Side-chain edits in a nanobody directed at a Chloroflexota phosphohydrolase

The target is a phosphohydrolase from Chloroflexota, or possibly one domain of it: MTTVERMGMSCAPDFEGAKQYAFDRLERELDEKLTYHSIAHTRDDVLPAVERLAHHVGITGERLLLLKTAAVFHDLGFVENTEGHDHESRSARIVREVLPNFGYTTEQINTICRLIMATKVPQQPEDLLESLLVDADLDSLGRSDYFTVSGNLRRELSNFGIVHSDLEWYQWQLEFLSMHDYFSEAARELRDHGKQHNINIVSKILAQLSST

The starting binder is a 125-residue nanobody: QVQLQESGGGLVQAGGSLRLSCAASGGDFKPPAMGWFRQAPGKEREFVAASYRVTGATYYADSVRGRFTISRDNAKNTVYLEMNSLKPEDTAVYYCAATNSRYGGYLYEEGYNFWGQGTQVTVSS

Modelled complex:
Amino acid sequence: MTTVERMGMSCAPDFEGAKQYAFDRLERELDEKLTYHSIAHTRDDVLPAVERLAHHVGITGERLLLLKTAAVFHDLGFVENTEGHDHESRSARIVREVLPNFGYTTEQINTICRLIMATKVPQQPEDLLESLLVDADLDSLGRSDYFTVSGNLRRELSNFGIVHSDLEWYQWQLEFLSMHDYFSEAARELRDHGKQHNINIVSKILAQLSST
Amino acid sequence: QVQLQESGGGLVQAGGSLRLSCAASGGDFKPPAMGWFRQAPGKEREFVAASYRVTGATYYADSVRGRFTISRDNAKNTVYLEMNSLKPEDTAVYYCAATNSRYGGYLYEEGYNFWGQGTQVTVSS
């Protein structure tokens, strides 16, 4: 086998296989009480958001592969434990155990783990790929389905004993939305207007709640 | 590198007053919520008060409402707890907490991801 053939074979990880592995685990092993941190969050929210953001800035090839892989695995730590603290570290550990079986190199795995760890609060992304994953994880704040998605989070918290009145919930949502800033120019261009619209709606809800 | 540092604890007679402060450091950290929790000997840590940065909303546990006042100086990233009409039951270690997380909100310690080391408040009869 020539050097080129070895490099070509080693540079072609099986993303579709890795994705199917992660989705199978999310579907079979997640606690039903996790109504926000569900397979839908990864498959239907964060992964598509990463793809949109990458397209917007022209990221392709290996960088896109690593970013999509990180998105697919970023919440897999919830299959082991339903508590949110350190789920990023658990996800990274699963990545290190599993991705060699799908042809990822150690260097690629290190990058994927770095991207996943950037989603841990406080979010301090240090480069473009980290910024894109971090922004994708909160893409819904700027979307028209914000209230459905945040409602899933409210229900998840309630399933674990953290219950808010409507006034408490929307005051907290307004505070968080108002403090949040997207890190990448791509996310700001795509989502800032939608996020402001959601802020305005939450403010109106709060005004109505206070008048009653 | 975010750090929270409490100060102002001490010994006080019942009916007296204390003012706690908590300064957040570590660059541009601007937490949407900062608050106070307390832990009495042999008890679980409990919510005391919280303040939101942007809206200015304040929240209090029922046991302290009307006696304690939380305030913020956003320019200094500092939160204050003015404690009046202190009772022996207020004796506890008081912890400052802050969050950058959308999970948990202001009432639950699970929603706070930064904690100070605590300052002792002792109310004698």

Numbering runs sequentially along each chain and follows no antibody scheme. Nothing here is measured experimentally; all structures and binding effects are computed.

The site centers on a target helix bearing E168, Q171, W172, E175 and M179. The binder's CDR2 loop hydrogen-bonds to E175 through the backbone of residues 53 to 55 and the side chain of T55, while CDR1 rests against E175 and M179. CDR3 touches the helix and reaches target loops at H37, V121 and I162. Each variant is compared with the reference, the best design so far, which is initially the starting binder.

The P32F/R53S variant is set against the reference, and its predicted binding is far inferior. Binder P32 originally lies against target E175 and M179, and R53 bonds to E175 through its backbone. The variant cannot be placed reliably, so its contacts offer no explanation.

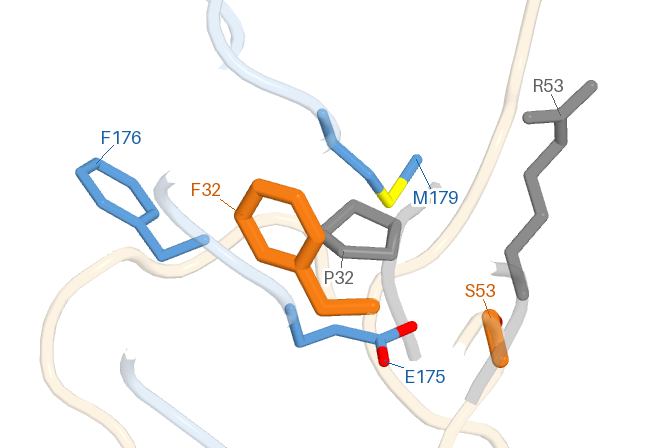
P32F and R53S near target E175, F176 and M179, with old side chains gray, new ones orange and target residues blue. Only one of the repeated predictions is pictured each time, with dashes for its possible hydrogen bonds; a bond that most other predictions lack is treated as absent in the text.

As a variant of the reference, Y52R/Y108D is predicted to be a much weaker binder. The tyrosines cover separate target patches, Y52 at Q171, W172 and E175, and Y108 at I162 and V163. No dependable complex emerges, perhaps because charged groups substitute poorly for the packing of these rings.

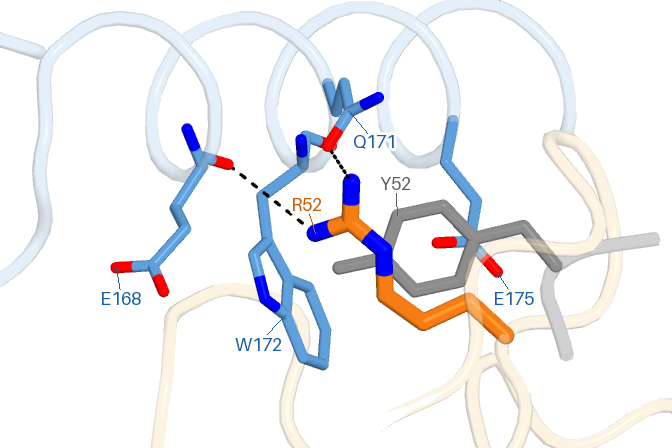
Y52R beside target E168, Q171, W172 and E175.

In the Y52L/G105S variant, modelled recognition of the target improves. The smaller L52 retains contact with target W172 and E175. Where glycine only grazes target H164, S105 packs against it and forms a hydrogen bond, a plausible source of the gain, although the edits are not separated. Both enter the reference.

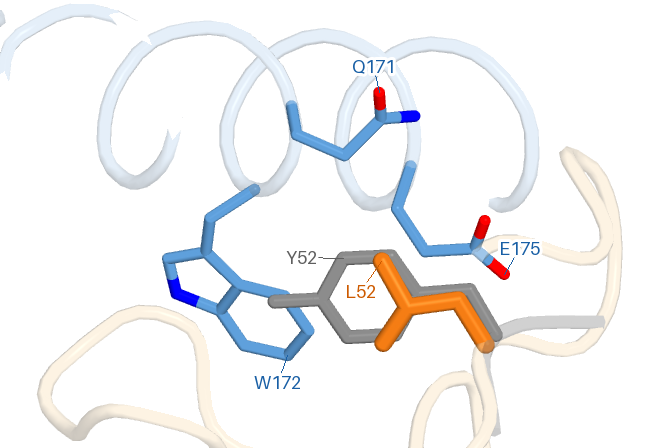
Y52L beside target Q171, W172 and E175.

The P32K/S101W variant is expected to leave the nanobody less able to bind. K32 keeps the proline's partners and adds target F176, while W101 reaches target G84, H85 and V121 from a position that previously makes little contact. However, binder T55 loses its hydrogen bond to target Q171, suggesting that the added bulk disturbs CDR2.

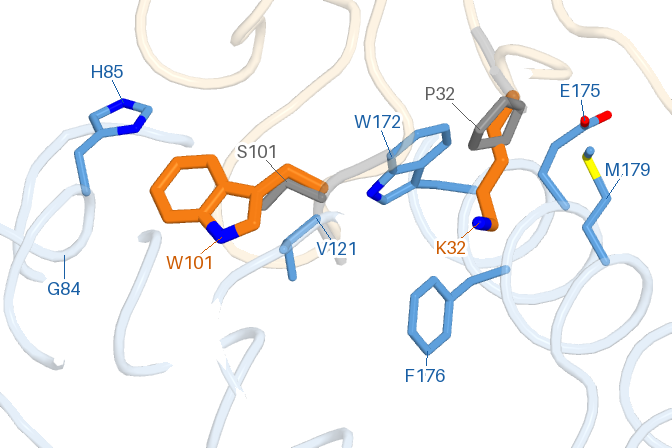
P32K and S101W with target G84, H85, V121, W172, E175, F176 and M179.

Set against the reference, T55P/Y106V shows far poorer computed binding. T55 normally hydrogen-bonds to target Q171 and E175, and Y106 lies on target W172 while bonding to the E168 backbone. The variant has no trustworthy placement. Proline lacks both a hydroxyl and a backbone NH, so it probably cannot sustain the CDR2 network.

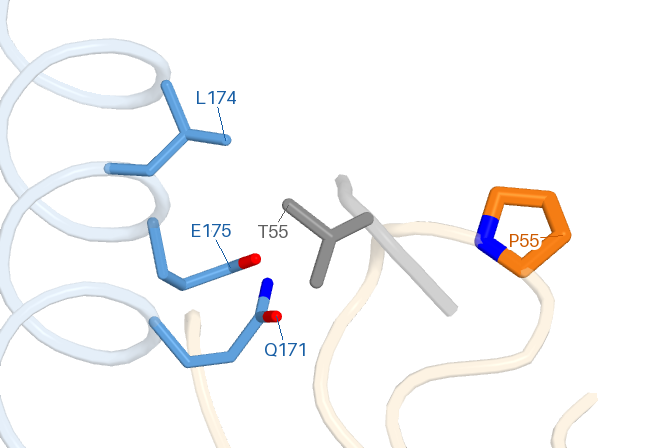
T55P laid onto the reference pose, near target Q171, L174 and E175.

The L52F/Y103M variant is a weaker binder in the prediction. F52 adds target Q171 to the leucine's contacts, and M103 touches target H37 and L153 as the tyrosine does. Binder Y106 loses its bond to the target E168 backbone, but the contacts at the edited positions do not explain the decline.

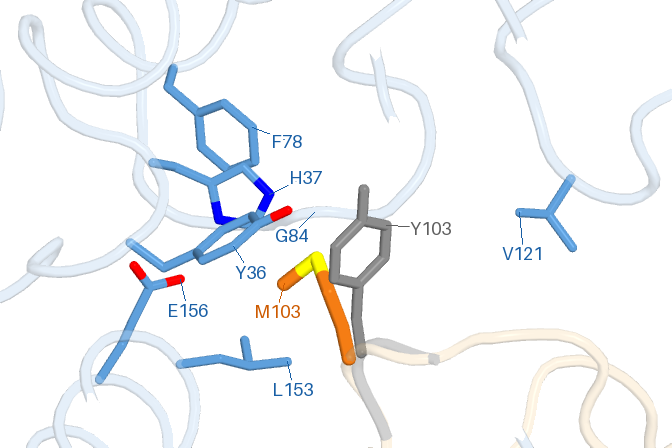
Y103M among target Y36, H37, V121 and L153.

With L52S/R102P, predicted recognition is far poorer than in the reference. S52 trades packing against target W172 and E175 for a hydrogen bond to E175. P102 gives up the arginine's contacts with target Y36 and L138 and sits by W172, F176 and M179. The binder changes position, possibly because proline reshapes CDR3.

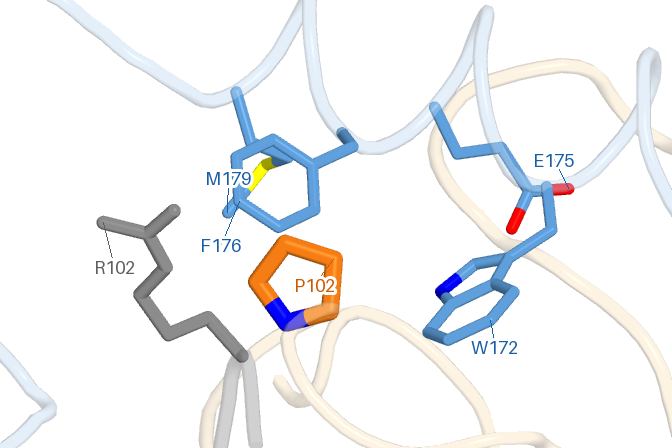
R102P near target W172, F176 and M179, with the old binder laid onto the new pose.

The T55D/S101D variant is expected to be much less able to bind. S101 only brushes target V121 and W172, whereas T55 bonds directly to target Q171 and E175. No reliable complex is obtained. Repulsion between D55 and the E175 carboxylate is a reasonable inference, though D101 may contribute.

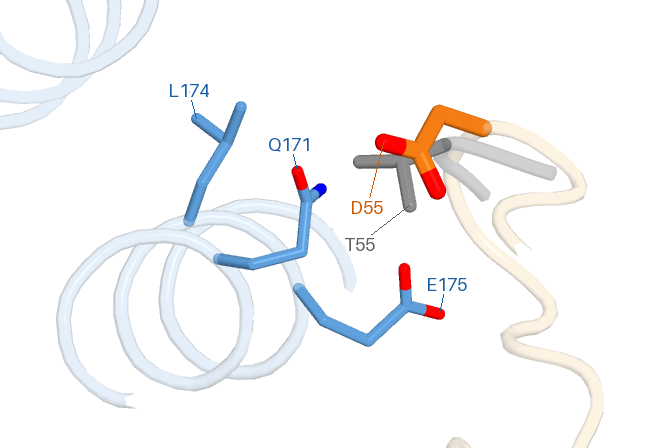
T55D laid onto the reference pose, near target Q171, L174 and E175.

When Y106N/Y108S is compared with the reference, its modelled binding is far inferior. N106 scarcely reaches target E168 and W172, and S108 keeps neither the packing against target I162 nor the bond to the V163 backbone. Binder S105 also loses its bond to target H164. These polar side chains appear too short to replace the rings.

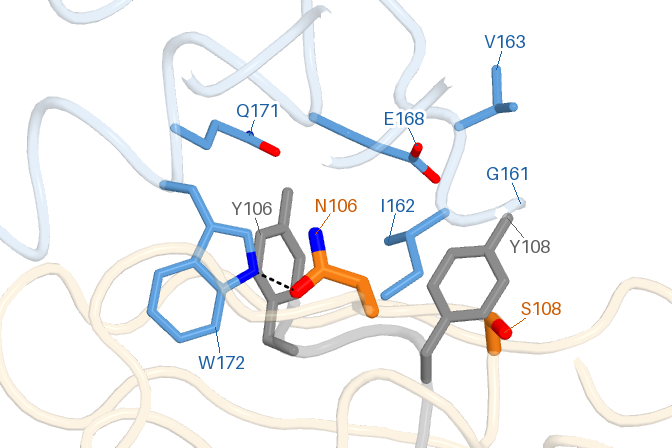
Y106N and Y108S with target I162, V163, E168 and W172.

As a variant of the reference, P32M/L107P is computed to bind much more weakly. M32 loses the proline's hold on target W172, E175 and M179, and residue 107 moves from target E168 to W172. The binder settles differently, and the new backbone contacts it finds seem not to offset the loss of T55's bonds to target Q171 and E175.

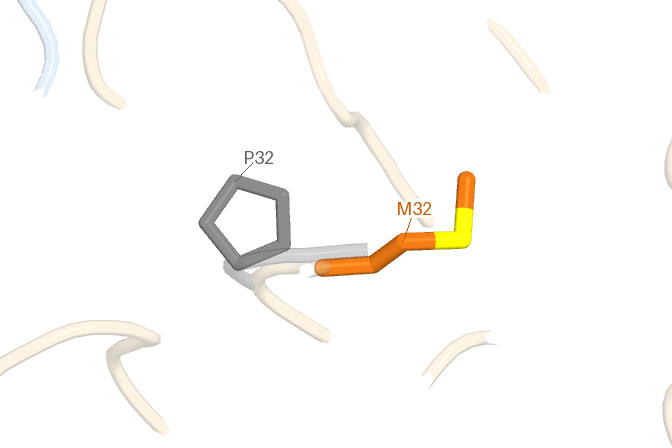
P32M, with the old binder laid onto the new pose and no target residue near enough to draw.

In the T99H/Y103H variant, predicted recognition is poorer. H99 meets target W172 more fully than threonine does, but H103 leaves target L153 and hardly contacts H37. Reduced hydrophobic contact at 103 may be responsible, along with the lost bond between binder T55 and target Q171.

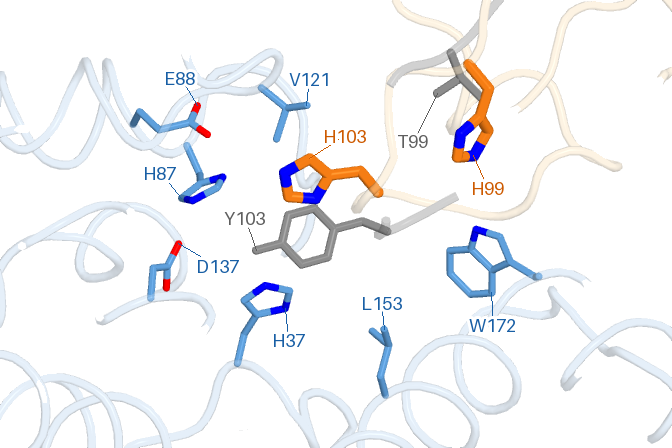
T99H and Y103H with target H37, V121, L153 and W172.

The L52Y/S105F variant is expected to leave the nanobody far less able to bind. Y52 touches target W172 and E175 just as leucine does, while F105 exchanges the serine's hydrogen bond to target H164 for contact with L157. This supports a small polar residue at 105, although the larger ring at 52 may share the blame.

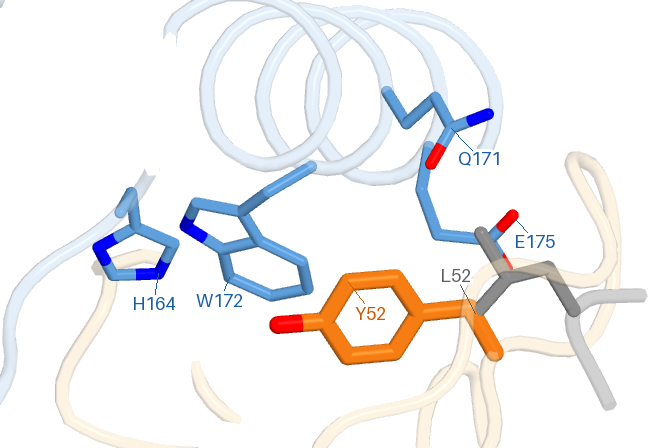
L52Y beside target H164, Q171, W172 and E175.

Against the reference, the computed binding of R53H/R102W is far superior. H53 preserves the backbone bond to target E175 and the contact with M179. R102 bonds to target Y36 and touches L138 and F176, whereas W102 nestles among Y36, L138, L141, S150, L153 and F176 and hydrogen-bonds to Q173. An indole suits this largely hydrophobic pocket, offering a broad surface and a polar NH without burying a charge. The contacts point to W102 as the likelier cause, and both edits are carried forward.

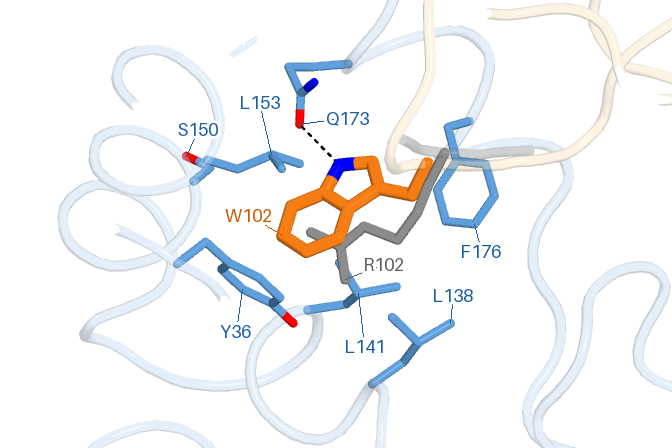
R102W among target Y36, L138, L141, S150, L153, Q173 and F176.

The Y103I/Y106I variant is predicted to be about as effective a binder as the reference. I103 retains target H37 and L153 but not Y36, and I106 retains target W172 but not the bond to the E168 backbone. Hydrophobic packing may suffice here, perhaps helped by new backbone bonds from binder W102 and G104 to W172. The reference is unchanged.

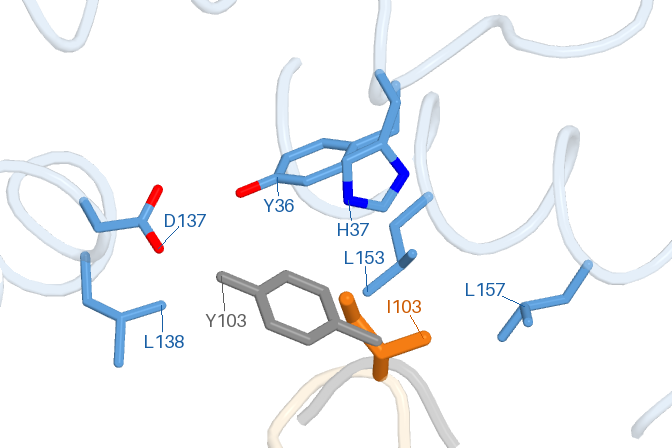
Y103I near target Y36, H37, L138 and L153.

With T99V/Y108E, modelled recognition is much poorer. V99 rests on target W172 as threonine now does. E108 still touches target I162 but lacks the tyrosine's bond to the V163 backbone, and a carboxylate is probably a poor partner for that nonpolar side chain.

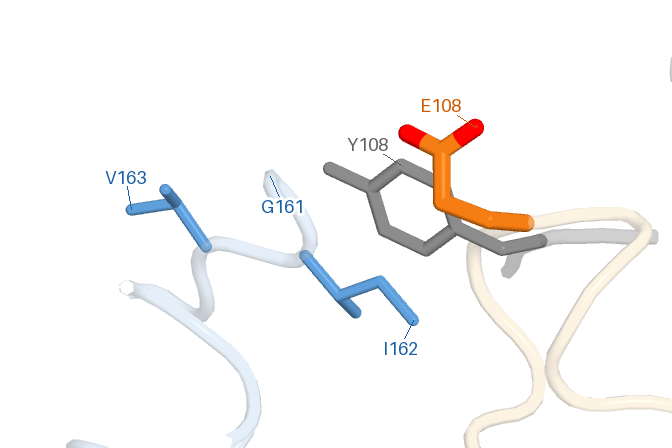
Y108E beside target G161, I162 and V163.

The T55I/L107Y variant is expected to be far less capable of binding. I55 keeps the backbone bond to target E175 but, having no hydroxyl, loses the side-chain bonds to Q171 and E175. Y107 does not maintain the leucine's contact with target E168. Either loss could matter, as could that of binder W102's bond to target Q173.

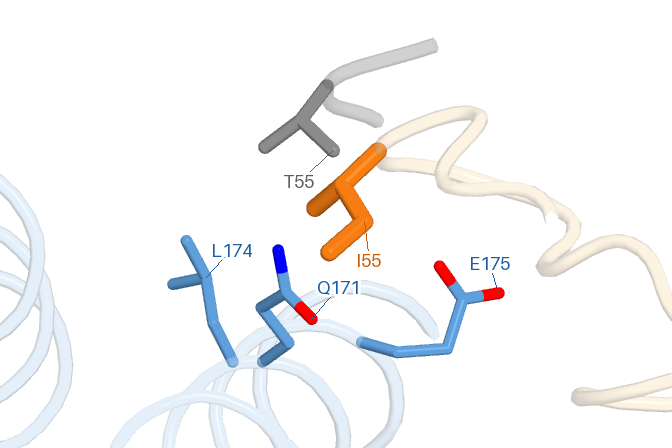
T55I beside target Q171, L174 and E175.

Compared with the reference, P31L/Y103M has superior predicted binding. L31 lightly touches target M179, where proline makes no lasting contact, and M103 keeps only H37 of the tyrosine's target partners. The gain may be indirect: binder K30 now lies against M179 and forms a salt bridge with target D181, and binder W102 reaches target V149. Since Y103M also appears in an earlier, poorer variant, its value may depend on context. Both edits join the reference.

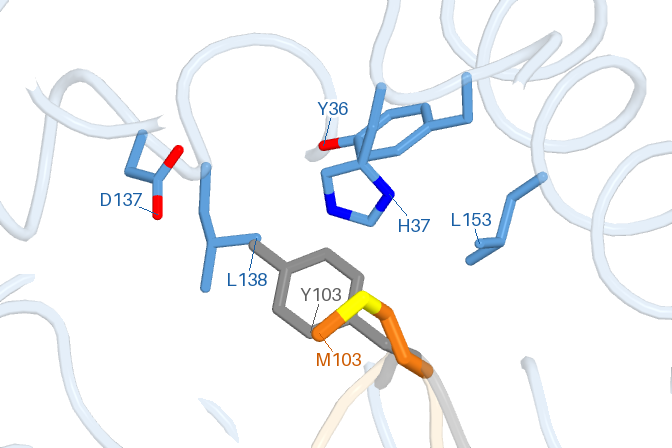
Y103M near target Y36, H37, L138 and L153.

As a variant of this reference, K30R/L52Y is computed to be a far weaker binder. R30 keeps the salt bridge to target D181 and adds a bond to the M179 backbone, while Y52 shares the leucine's target partners, Q171 and E175. Binder P32 and A33, however, both lose contact with target W172, suggesting that the larger side chains displace CDR1.

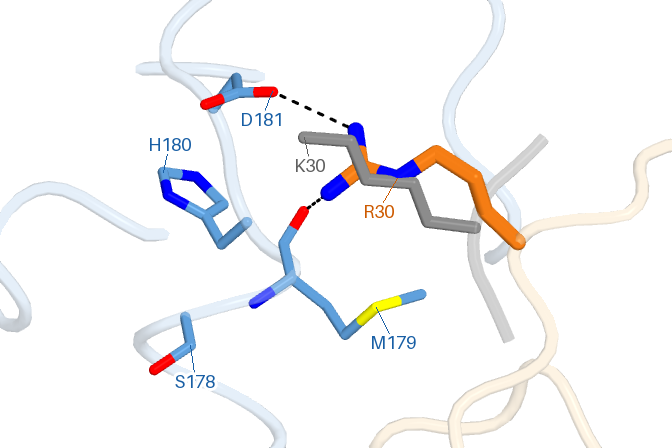
K30R beside target S178, M179, H180 and D181.

The best design overall carries P31L, Y52L, R53H, R102W, Y103M and G105S. Its interface is modelled with confidence, and it is predicted to bind far better than the starting nanobody.

Its sequence is: QVQLQESGGGLVQAGGSLRLSCAASGGDFKLPAMGWFRQAPGKEREFVAASLHVTGATYYADSVRGRFTISRDNAKNTVYLEMNSLKPEDTAVYYCAATNSWMGSYLYEEGYNFWGQGTQVTVSS

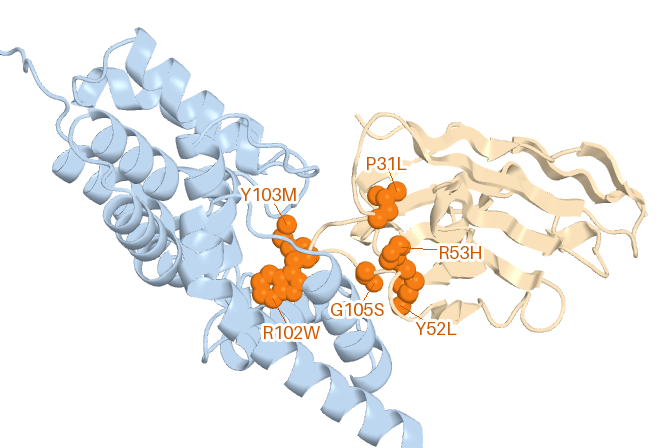
The final complex, with the target pale blue, the binder pale orange and side chains that differ from the start as orange spheres.

Because all edits come in pairs, preferences at single positions are inferences. The predictions favor a binder that fills the target pocket around L138, L141, L153 and F176 with tryptophan at 102. They also favor holding target E175 with the backbone of binder residues 53 to 55, with threonine at 55 bonding to both Q171 and E175. Around these anchors, the preferred binder has leucine at 52, serine at 105 for target H164, and tyrosine at 108 for target I162 and V163. In CDR1, it keeps proline at 32 against the helix and lysine at 30 within reach of target D181.

Binder positions 103 and 106 appear to need sizeable hydrophobic side chains, though not necessarily rings. The predictions disfavor variants that remove the hydroxyl at 55, put acidic or short side chains at 108, swap leucine 52 for an aromatic residue, or introduce proline at 55, 102 or 107. Added bulk is expected to help where a pocket can receive it, and to hurt where it loosens the hold of CDR1 or CDR2 on the target helix.